# Mutating an antibody Fv against a Bacillaceae stress protein

The target was a stress protein from Bacillaceae, or possibly one domain of it.

Target sequence: MFIVGALCLSIASLTACRSNNTKTPTESKQEKKETKVTVDSIMIEFKNVGLQVENQTNLPQKKFGNLRKEGKRIVVPTLGEDKGGRLFEITKKEDLEKVNKYYDKLGNSAPMFFSHTHAKGNFLLQMNGDMKDEEFAKYKDVMDKFIK

Starting Fv, numbered sequentially along each chain: VH: DVQLQESGPSLVKPSQTLSLTCSVTGDSITRGFWSWIRKFPGNRLEYMGFVKSDGSTYYNPSLKSRISITRDTSKNQYYLDLNSVTTEDTATYYCANTKDGYWGQGTLVTVSA VL: DIVLTQSPATLSVTPGNSVSLSCRASQSVLDLFHWYQQKSHESPRLLIKYADELHSGIPSRFSGSGSGTDFTLSINSVETEDFGMYFCQQLFSIPTTFGGGTKLEIK

This is the structural model for those sequences.
Amino acid sequence: MFIVGALCLSIASLTACRSNNTKTPTESKQEKKETKVTVDSIMIEFKNVGLQVENQTNLPQKKFGNLRKEGKRIVVPTLGEDKGGRLFEITKKEDLEKVNKYYDKLGNSAPMFFSHTHAKGNFLLQMNGDMKDEEFAKYKDVMDKFIK
Amino acid sequence: DVQLQESGPSLVKPSQTLSLTCSVTGDSITRGFWSWIRKFPGNRLEYMGFVKSDGSTYYNPSLKSRISITRDTSKNQYYLDLNSVTTEDTATYYCANTKDGYWGQGTLVTVSA
Amino acid sequence: DIVLTQSPATLSVTPGNSVSLSCRASQSVLDLFHWYQQKSHESPRLLIKYADELHSGIPSRFSGSGSGTDFTLSINSVETEDFGMYFCQQLFSIPTTFGGGTKLEIK
């Protein structure tokens, strides 16, 4: 951070005191400013490698709104009309495990609702169970490489 | 726009096999759950079974071993065979994907001598 | 099998008024629960999926609520096109099961 020149503006009544610091970091360097990983940046990365994440919409409050920081539904057209998954950002590890366990329990109790899930960092991806393992692996790969 | 259409006989004699075809357009039967459901006189609905994405099946125990559901992925069709029918099998038969809310128009099958 | 009990069996309403239809499950089905409309000689039409999600193309006067065992379909300001049969379905347990239906008719 680049900040401060010597700022002695001399109130010099009789002597000029000049600080000639041009300490502007010349580059707004993009610096090593950390790029924060978000739901949106993960979606962009999915799209950059050719994976489908269409019709991104916010999740309703009842879809873990009290546990998650953010969440979006996506559509993956090759799975069929209006089929896809959800990407959650959940900052407390305990809460992320609670949501992950919900999907596990759902698939065990209601086999028609089996889902693929993958957790990395503060993010959980849930995907329609009809997606082939090898296709879901591509989404996992992006998450594993892009997130921390 | 997913569409399902049943076809087959409207009249079957007791002890014969009832065979129906469901033709699906707008989606592939290699994804999801593809079901047969019937509606008896008096509006009672009974879930008969499904074939799912990997070709495996589920049959309602109420039908015991009388039911078979098969598919032909090259034609995007799936089928119902119900063996040894009686007059109690008279119903409107639907093919459906109820998880996603798609239903055929239904075909009335009467079992009568 | 999970039993779904719909009430009332018949509901008479003057167009413009609002109604609520009830469906009760014999055990919890979470929110894996759909509502359908079926008019004479037509296919069942999905109205509400997963207890409270309005299906695409369905008018906003329809809404669903509930979870677990008690579910409600509400129609705000009934229109003449709304008359017909309504039934519920649970998708939690296989075999999936249906309610006996509620007939919505003009008063």
């Amino acid at each position: 951070m680049f900040i401060v020149g010597a700022l002695c503006l001399s109130i010099a009544s009789l002597t000029a005191c000049r600080s000639n610091n041009t300490k502007t970091p010349t580059e707004s360097k993009q610096e090593k400013k950390e790029t924060k990983v978000t739901v949106d940046s993960i979606m962009i990365e999915f799209k950059n490698v050719g994976l489908q994440v269409e019709n991104q919409t916010n999740l309703p409050q009842k879809k873990f709104g009290n546990l998650r920081k953010e969440g979006k539904r996506i559509v993956v057209p090759t799975l069929g009309e209006d089929k896809g998954g959800r990407l959650f950002e959940i900052t407390k590890k305990e809460d992320l495990e609670k949501v992950n366990k919900y999907y596990d329990k759902l698939g065990n109790s209601a086999p028609m609702f089996f889902s693929h899930t993958h957790a990395k960092g503060n993010f959980l991806l849930q995907m329609n169970g009809d997606m082939k393992d090898e296709e879901f692996a591509k989404y996992k790969d992006v998450m594993d490489k892009f997130i921390k | 726009d997913v569409q399902l259409q049943e076809s087959g006989p409207s009249l079957v004699k007791p002890s014969q096999t009832l065979s129906l075809t469901c033709s699906v357009t707008g989606d592939s039967i290699t994804r999801g759950f593809w079901s047969w459901i019937r509606k008896f006189p008096g509006n009672r609905l009974e879930y008969m079974g499904f074939v799912k994405s990997d070709g495996s099946t589920y049959y309602n125990p109420s039908l015991k071993s009388r039911i078979s559901i098969t598919r032909d992925t090259s034609k995007n069709q799936y089928y119902l065979d119900l063996n040894s029918v009686t007059t109690e099998d008279t119903a409107t038969y639907y093919c459906a994907n109820t998880k996603d809310g798609y239903w055929g128009q239904g075909t009335l099958v009467t079992v009568s001598a | 099998d999970i039993v779904l009990t719909q009430s009332p069996a018949t509901l008479s309403v003057t167009p413009g008024n609002s109604v609520s239809l009830s469906c009760r499950a014999s055990q919890s089905v979470l929110d894996l629960f759909h509502w359908y409309q079926q008019k004479s000689h037509e296919s069942p039409r999905l109205l509400i999926k997963y207890a409270d999600e309005l299906h695409s193309g369905i008018p906003s006067r329809f809404s669903g609520s509930g979870s677990g065992t008690d579910f409600t379909l509400s129609i705000n300001s009934v229109e003449t096109e709304d008359f017909g049969m309504y039934f519920c379905q649970q998708l939690f347990s296989i075999p999936t099961t249906f309610g006996g239906g509620t007939k919505l008719e003009i008063k």

All structures and effects on binding described here are a computer model's presumably sensible estimates, and none was measured.

1. The first mutant combined heavy-chain F33Y and Y102D with light-chain Y50N, and was predicted to diminish binding. In the starting design, heavy-chain Phe33 lay against target Met112, light-chain Tyr50 rested on target Phe113, and heavy-chain Tyr102 grazed target Glu81. The mutant could not be placed reliably on the target. Losing a ring beside Phe113 or bringing an acid near Glu81 could have been responsible, but the effects were not separated. The starting design remained the incumbent, the best design so far.

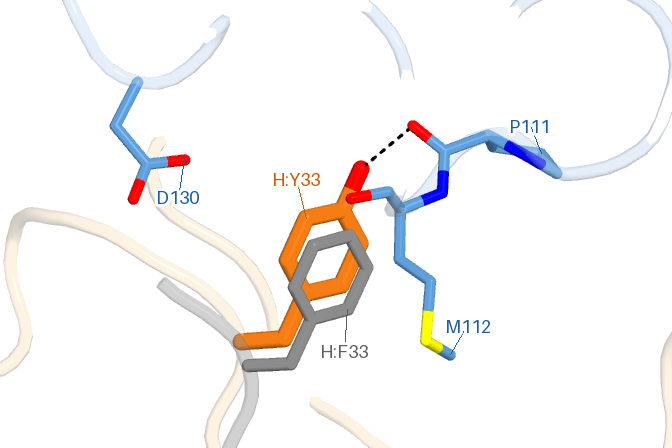
Heavy-chain F33Y near target Pro111, Met112 and Asp130, with the old side chain in gray, the new one in orange and target residues in blue. These views use one predicted model apiece and draw its polar contacts as dashes; only those that persist from model to model count as bonds in the text.

2. Heavy-chain S53H and G101A together were predicted to be deleterious. Ser53, in CDR-H2, had only brushed target Asp130, and Gly101, in CDR-H3, had no persistent contact. The mutant's binding mode was uncertain, and these sparse contacts did not explain why. Both mutations added bulk, perhaps where the loops had little room. Neither was kept.

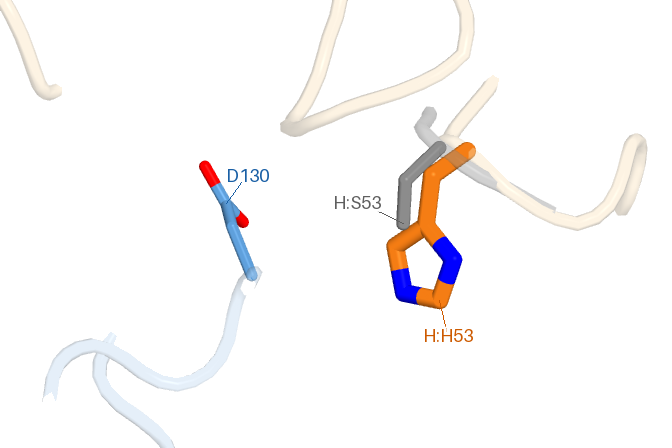
Heavy-chain S53H beside target Asp130.

3. The light-chain pair D31S and D52E was predicted to diminish binding and was set aside. Asp31 had made slight contact with target Lys63, while Asp52 had formed a salt bridge with target Lys62. No dependable complex emerged for the mutant. Serine removed a negative charge near these lysines, and glutamate kept its charge but on a longer side chain, so either might have spoiled the match.

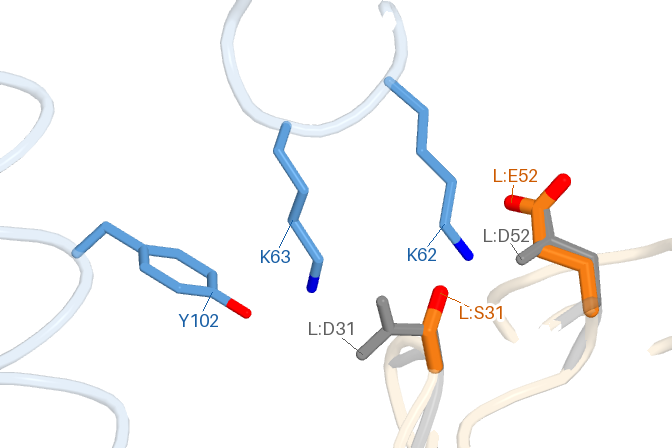
Light-chain D31S and D52E, overlaid on the earlier design's pose, with target Lys62, Lys63 and Tyr102.

4. On its own, light-chain D31F was predicted to be roughly neutral. The marginal contact with target Lys63 disappeared, and the phenylalanine found no lasting partner. Elsewhere, heavy-chain Asp1 came near the similarly charged target Glu81. The acid at light-chain position 31 therefore seemed dispensable in this design, and a ring offered no evident advantage. The incumbent stayed.

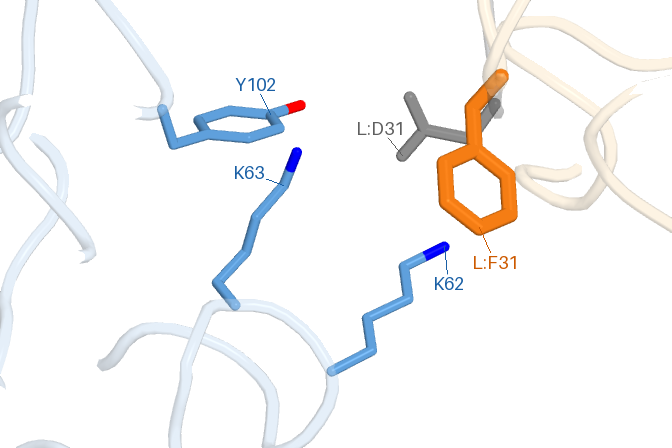
Light-chain D31F with target Lys62, Lys63 and Tyr102.

5. For heavy-chain Y102V, the predicted effect was deleterious. This CDR-H3 tyrosine had only skimmed target Glu81, yet with valine the Fv had no well-defined position on the target. So slight a contact did not account for the result, although the ring may have helped support its loop. The tyrosine was retained.

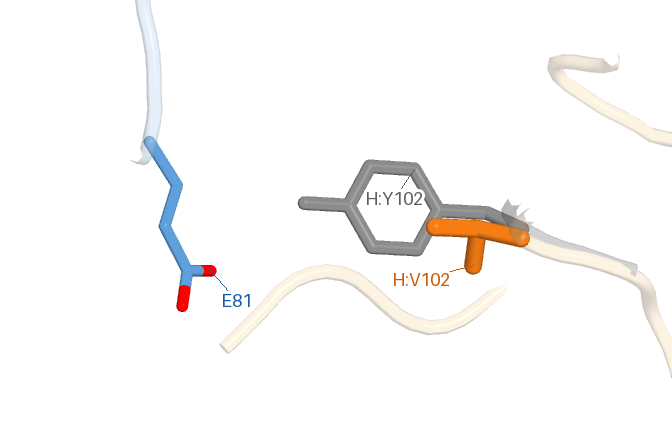
Heavy-chain Y102V, superimposed on the earlier design's pose, near target Glu81.

6. Heavy-chain D100Q with light-chain D52Q was predicted to diminish binding. Heavy-chain Asp100 had formed a salt bridge with target Lys83, as had light-chain Asp52 with target Lys62. Glutamine can form hydrogen bonds but has no charge to offer a lysine, which may explain why the mutant lacked a convincing bound arrangement. The cost could not be assigned to either mutation, and both were dropped.

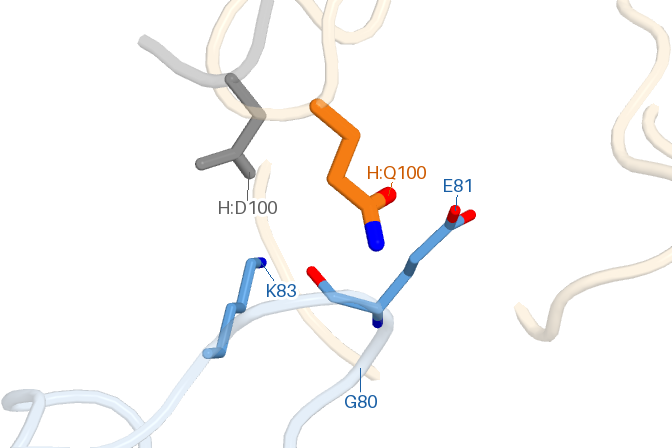
Heavy-chain D100Q, laid over the earlier design's pose, with target Gly80, Glu81 and Lys83.

7. Heavy-chain D27Y and T98L with light-chain D31Q were predicted to boost binding. Neither heavy-chain position had engaged the target consistently before. Now Tyr27, in CDR-H1, formed hydrogen bonds to the backbone of target Leu79 and to target Lys83 and Asp130, while Leu98, in CDR-H3, settled against target Met112. Light-chain Gln31 made no stable contact in place of the old brush with target Lys63. Neighbors shifted too. Heavy-chain Arg31 left target Leu79 for a hydrogen bond to the target Asp130 backbone and a salt bridge with target Glu135. Heavy-chain Lys99 gained a hydrogen bond to target Asn128, and heavy-chain Gly32 lost its backbone bond to target Asp130. Tyrosine's longer reach and leucine's nonpolar fit with methionine were both plausible causes, though neither was tested alone. This mutant became the incumbent.

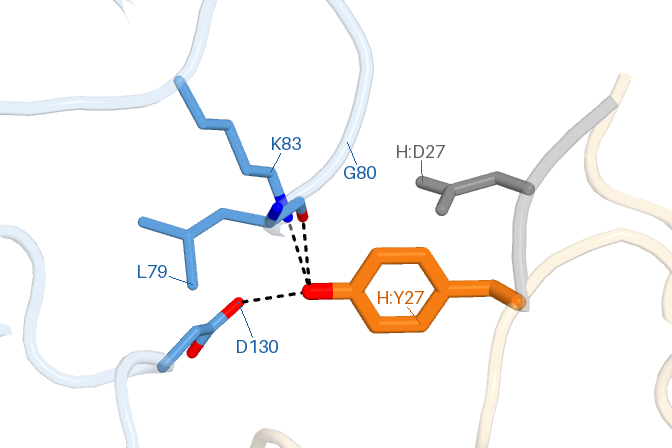
Heavy-chain D27Y among target Leu79, Gly80, Lys83 and Asp130.

8. A mutant carrying heavy-chain Y27D and K52M and light-chain F92L was predicted to be strongly deleterious. Heavy-chain Tyr27 had bonded to target Leu79, Lys83 and Asp130, whereas heavy-chain Lys52 had no regular partner. Light-chain Phe92 had leaned on target Ser109 and shared a backbone hydrogen bond with target Ala110. The new complex was too uncertain to interpret. Restoring a short acid near target Asp130 probably contributed, but the other mutations may have mattered as well. The incumbent was unchanged.

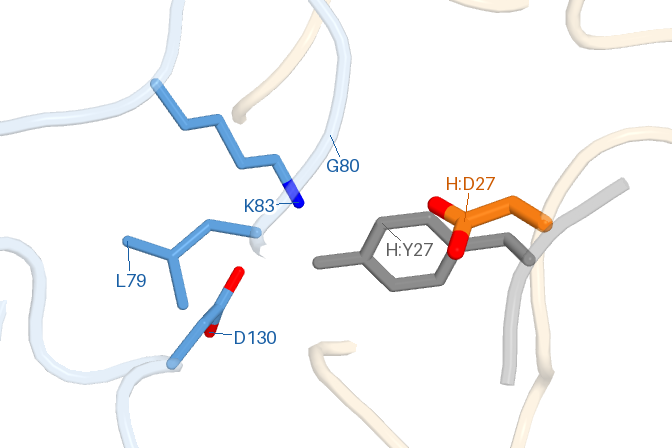
Heavy-chain Y27D with target Leu79, Gly80, Lys83 and Asp130.

9. Light-chain S93G, in CDR-L3, was predicted to diminish binding and was not kept. Serine's faint contact with target Ser109 vanished. So did the backbone hydrogen bond between light-chain Phe92 and target Ala110, and the salt bridge between heavy-chain Lys99 and target Asp130. Glycine allows a backbone more freedom, so a loosened loop may have shifted the Fv enough to affect both chains.

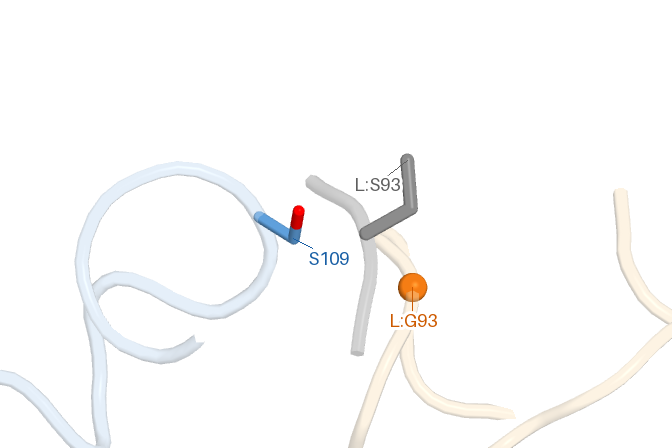
Light-chain S93G next to target Ser109.

10. Combining heavy-chain G32D and F33Y with light-chain F92V was predicted to diminish binding sharply. Heavy-chain Gly32 had sat just within reach of target Asp130, and heavy-chain Phe33 had covered target Pro111 and Met112. Light-chain Phe92 had met target Ser109 and Ala110. No trustworthy placement was found for the mutant. Possible causes included an acid facing an acid, a hydroxyl on a nonpolar patch and a lost ring. F33Y had now appeared in two deleterious combinations, but never alone. The incumbent stood.

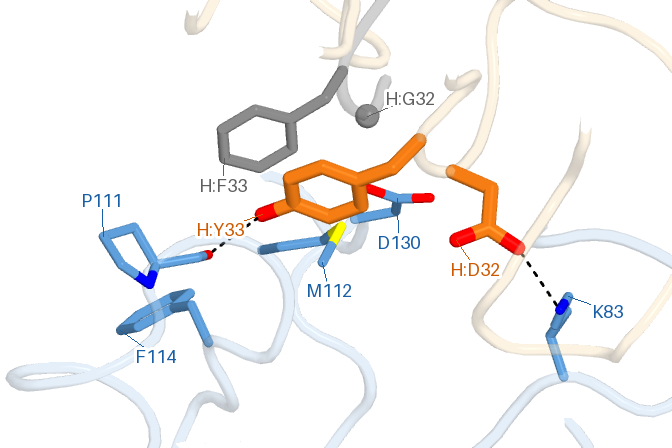
Heavy-chain F33Y and G32D with target Lys83, Pro111, Met112, Phe114 and Asp130.

11. With heavy-chain Y27W and L98I and light-chain L91F, the prediction was strongly deleterious. In the incumbent, heavy-chain Tyr27 bonded to target Leu79, Lys83 and Asp130, heavy-chain Leu98 touched target Met112, and light-chain Leu91 touched target Phe113. The mutant's contacts could not be established. Each mutation looked conservative, but tryptophan lacks the hydroxyl, isoleucine branches closer to the backbone, and phenylalanine is bulkier than leucine. Exact shape or bonding geometry apparently mattered at one or more sites. None was carried forward.

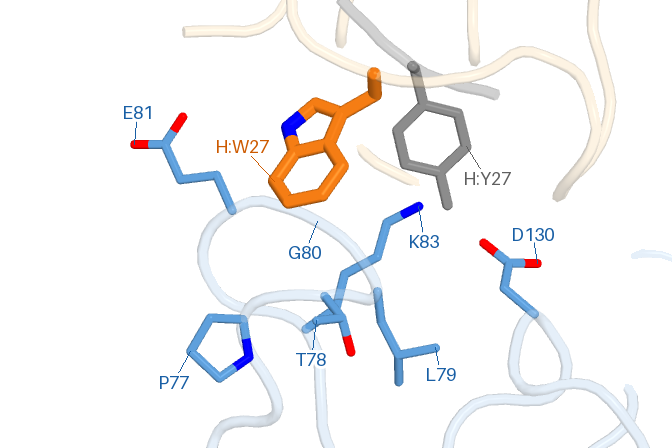
Heavy-chain Y27W with target residues including Leu79, Gly80, Lys83 and Asp130.

12. The single mutation heavy-chain D100Y was predicted to be beneficial. Asp100 had paired with target Lys83, but at the price of lying near the negative charge of target Asp130. Tyr100 fitted against both residues and formed hydrogen bonds to target Asn128 and Asp130. Heavy-chain Tyr27 exchanged its hydrogen bond to target Lys83 for packing, and heavy-chain Arg31 nestled against target Leu79 and Asp130. Light-chain Phe92 lost its backbone bond to target Ala110. Relief of repulsion, together with the new contacts, seemingly outweighed the lost salt bridge. This mutant took over as incumbent.

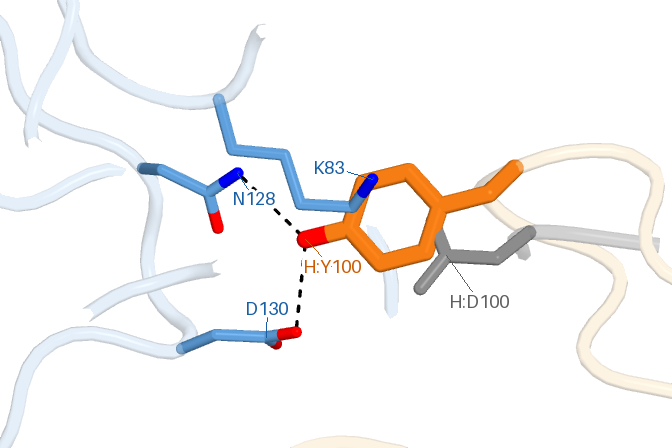
Heavy-chain D100Y with target Lys83, Asn128 and Asp130.

13. Heavy-chain Y100E plus light-chain L32E and F92Y was predicted to diminish binding greatly. Heavy-chain Tyr100 had engaged target Lys83, Asn128 and Asp130, while light-chain Leu32 and Phe92 had rested on target Leu106 and Ser109, respectively. The mutant gave no credible bound structure. One glutamate returned a negative charge to the vicinity of target Asp130, and the other put a charge at a hydrophobic contact, so either could have been costly. The mutant was discarded.

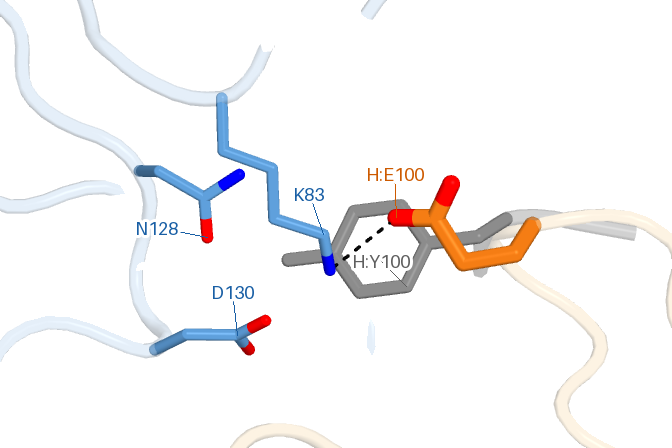
Heavy-chain Y100E with target Lys83, Asn128 and Asp130.

14. Light-chain Q31D and F92W together were predicted to boost binding. Where Phe92 had contacted only target Ser109, Trp92 spread across target Lys105, Leu106 and Ser109 along a helix. Gln31 had lacked a consistent partner, and the restored Asp31 just reached target Tyr102. The broader ring was the likelier contributor, although the mutations were not separated. Both were kept.

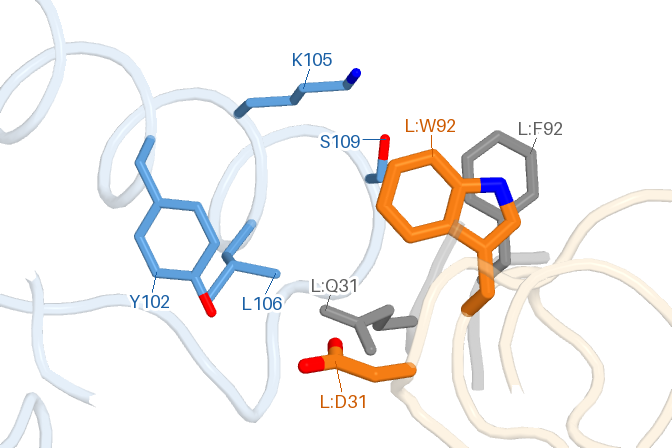
Light-chain F92W and Q31D with target Tyr102, Lys105, Leu106 and Ser109.

That mutant was the best design overall, differing from the start by heavy-chain D27Y, T98L and D100Y and light-chain F92W. It was predicted to bind far better than the starting Fv, although confidence in its modelled interface was only moderate.

Final Fv: VH: DVQLQESGPSLVKPSQTLSLTCSVTGYSITRGFWSWIRKFPGNRLEYMGFVKSDGSTYYNPSLKSRISITRDTSKNQYYLDLNSVTTEDTATYYCANLKYGYWGQGTLVTVSA VL: DIVLTQSPATLSVTPGNSVSLSCRASQSVLDLFHWYQQKSHESPRLLIKYADELHSGIPSRFSGSGSGTDFTLSINSVETEDFGMYFCQQLWSIPTTFGGGTKLEIK

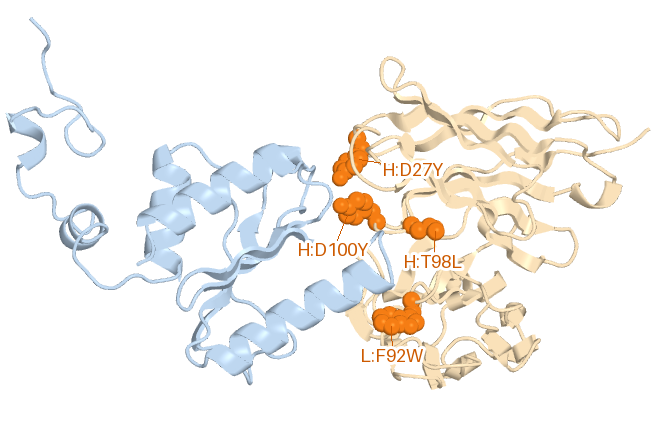
The whole final complex, with the target in pale blue, the Fv in pale orange and side chains that differ from the start as orange spheres.

Overall, the predictions favored nonpolar cover for the target loop from Pro111 to Phe113, supplied by heavy-chain Phe33 and Leu98 and light-chain Leu32, Tyr50 and Leu91. The neighboring target helix appeared to suit a broad aromatic at light-chain position 92. Around target Lys83, Asn128 and Asp130, where opposite charges lay together, they favored tyrosines that could both pack and hydrogen-bond, most clearly at heavy-chain position 100 and probably also at 27. Charged residues had complementary partners: heavy-chain Arg31 with target Glu135, heavy-chain Lys99 with target Asp130, and light-chain Asp52 with target Lys62.

The predictions disfavored valine in place of heavy-chain Tyr102, which ultimately hydrogen-bonded to target Lys83, and glycine in place of light-chain Ser93. With less certainty, since most of the evidence came from combined mutations, they also argued against acids near target Asp130 and against polar or reshaped side chains in the established nonpolar cover.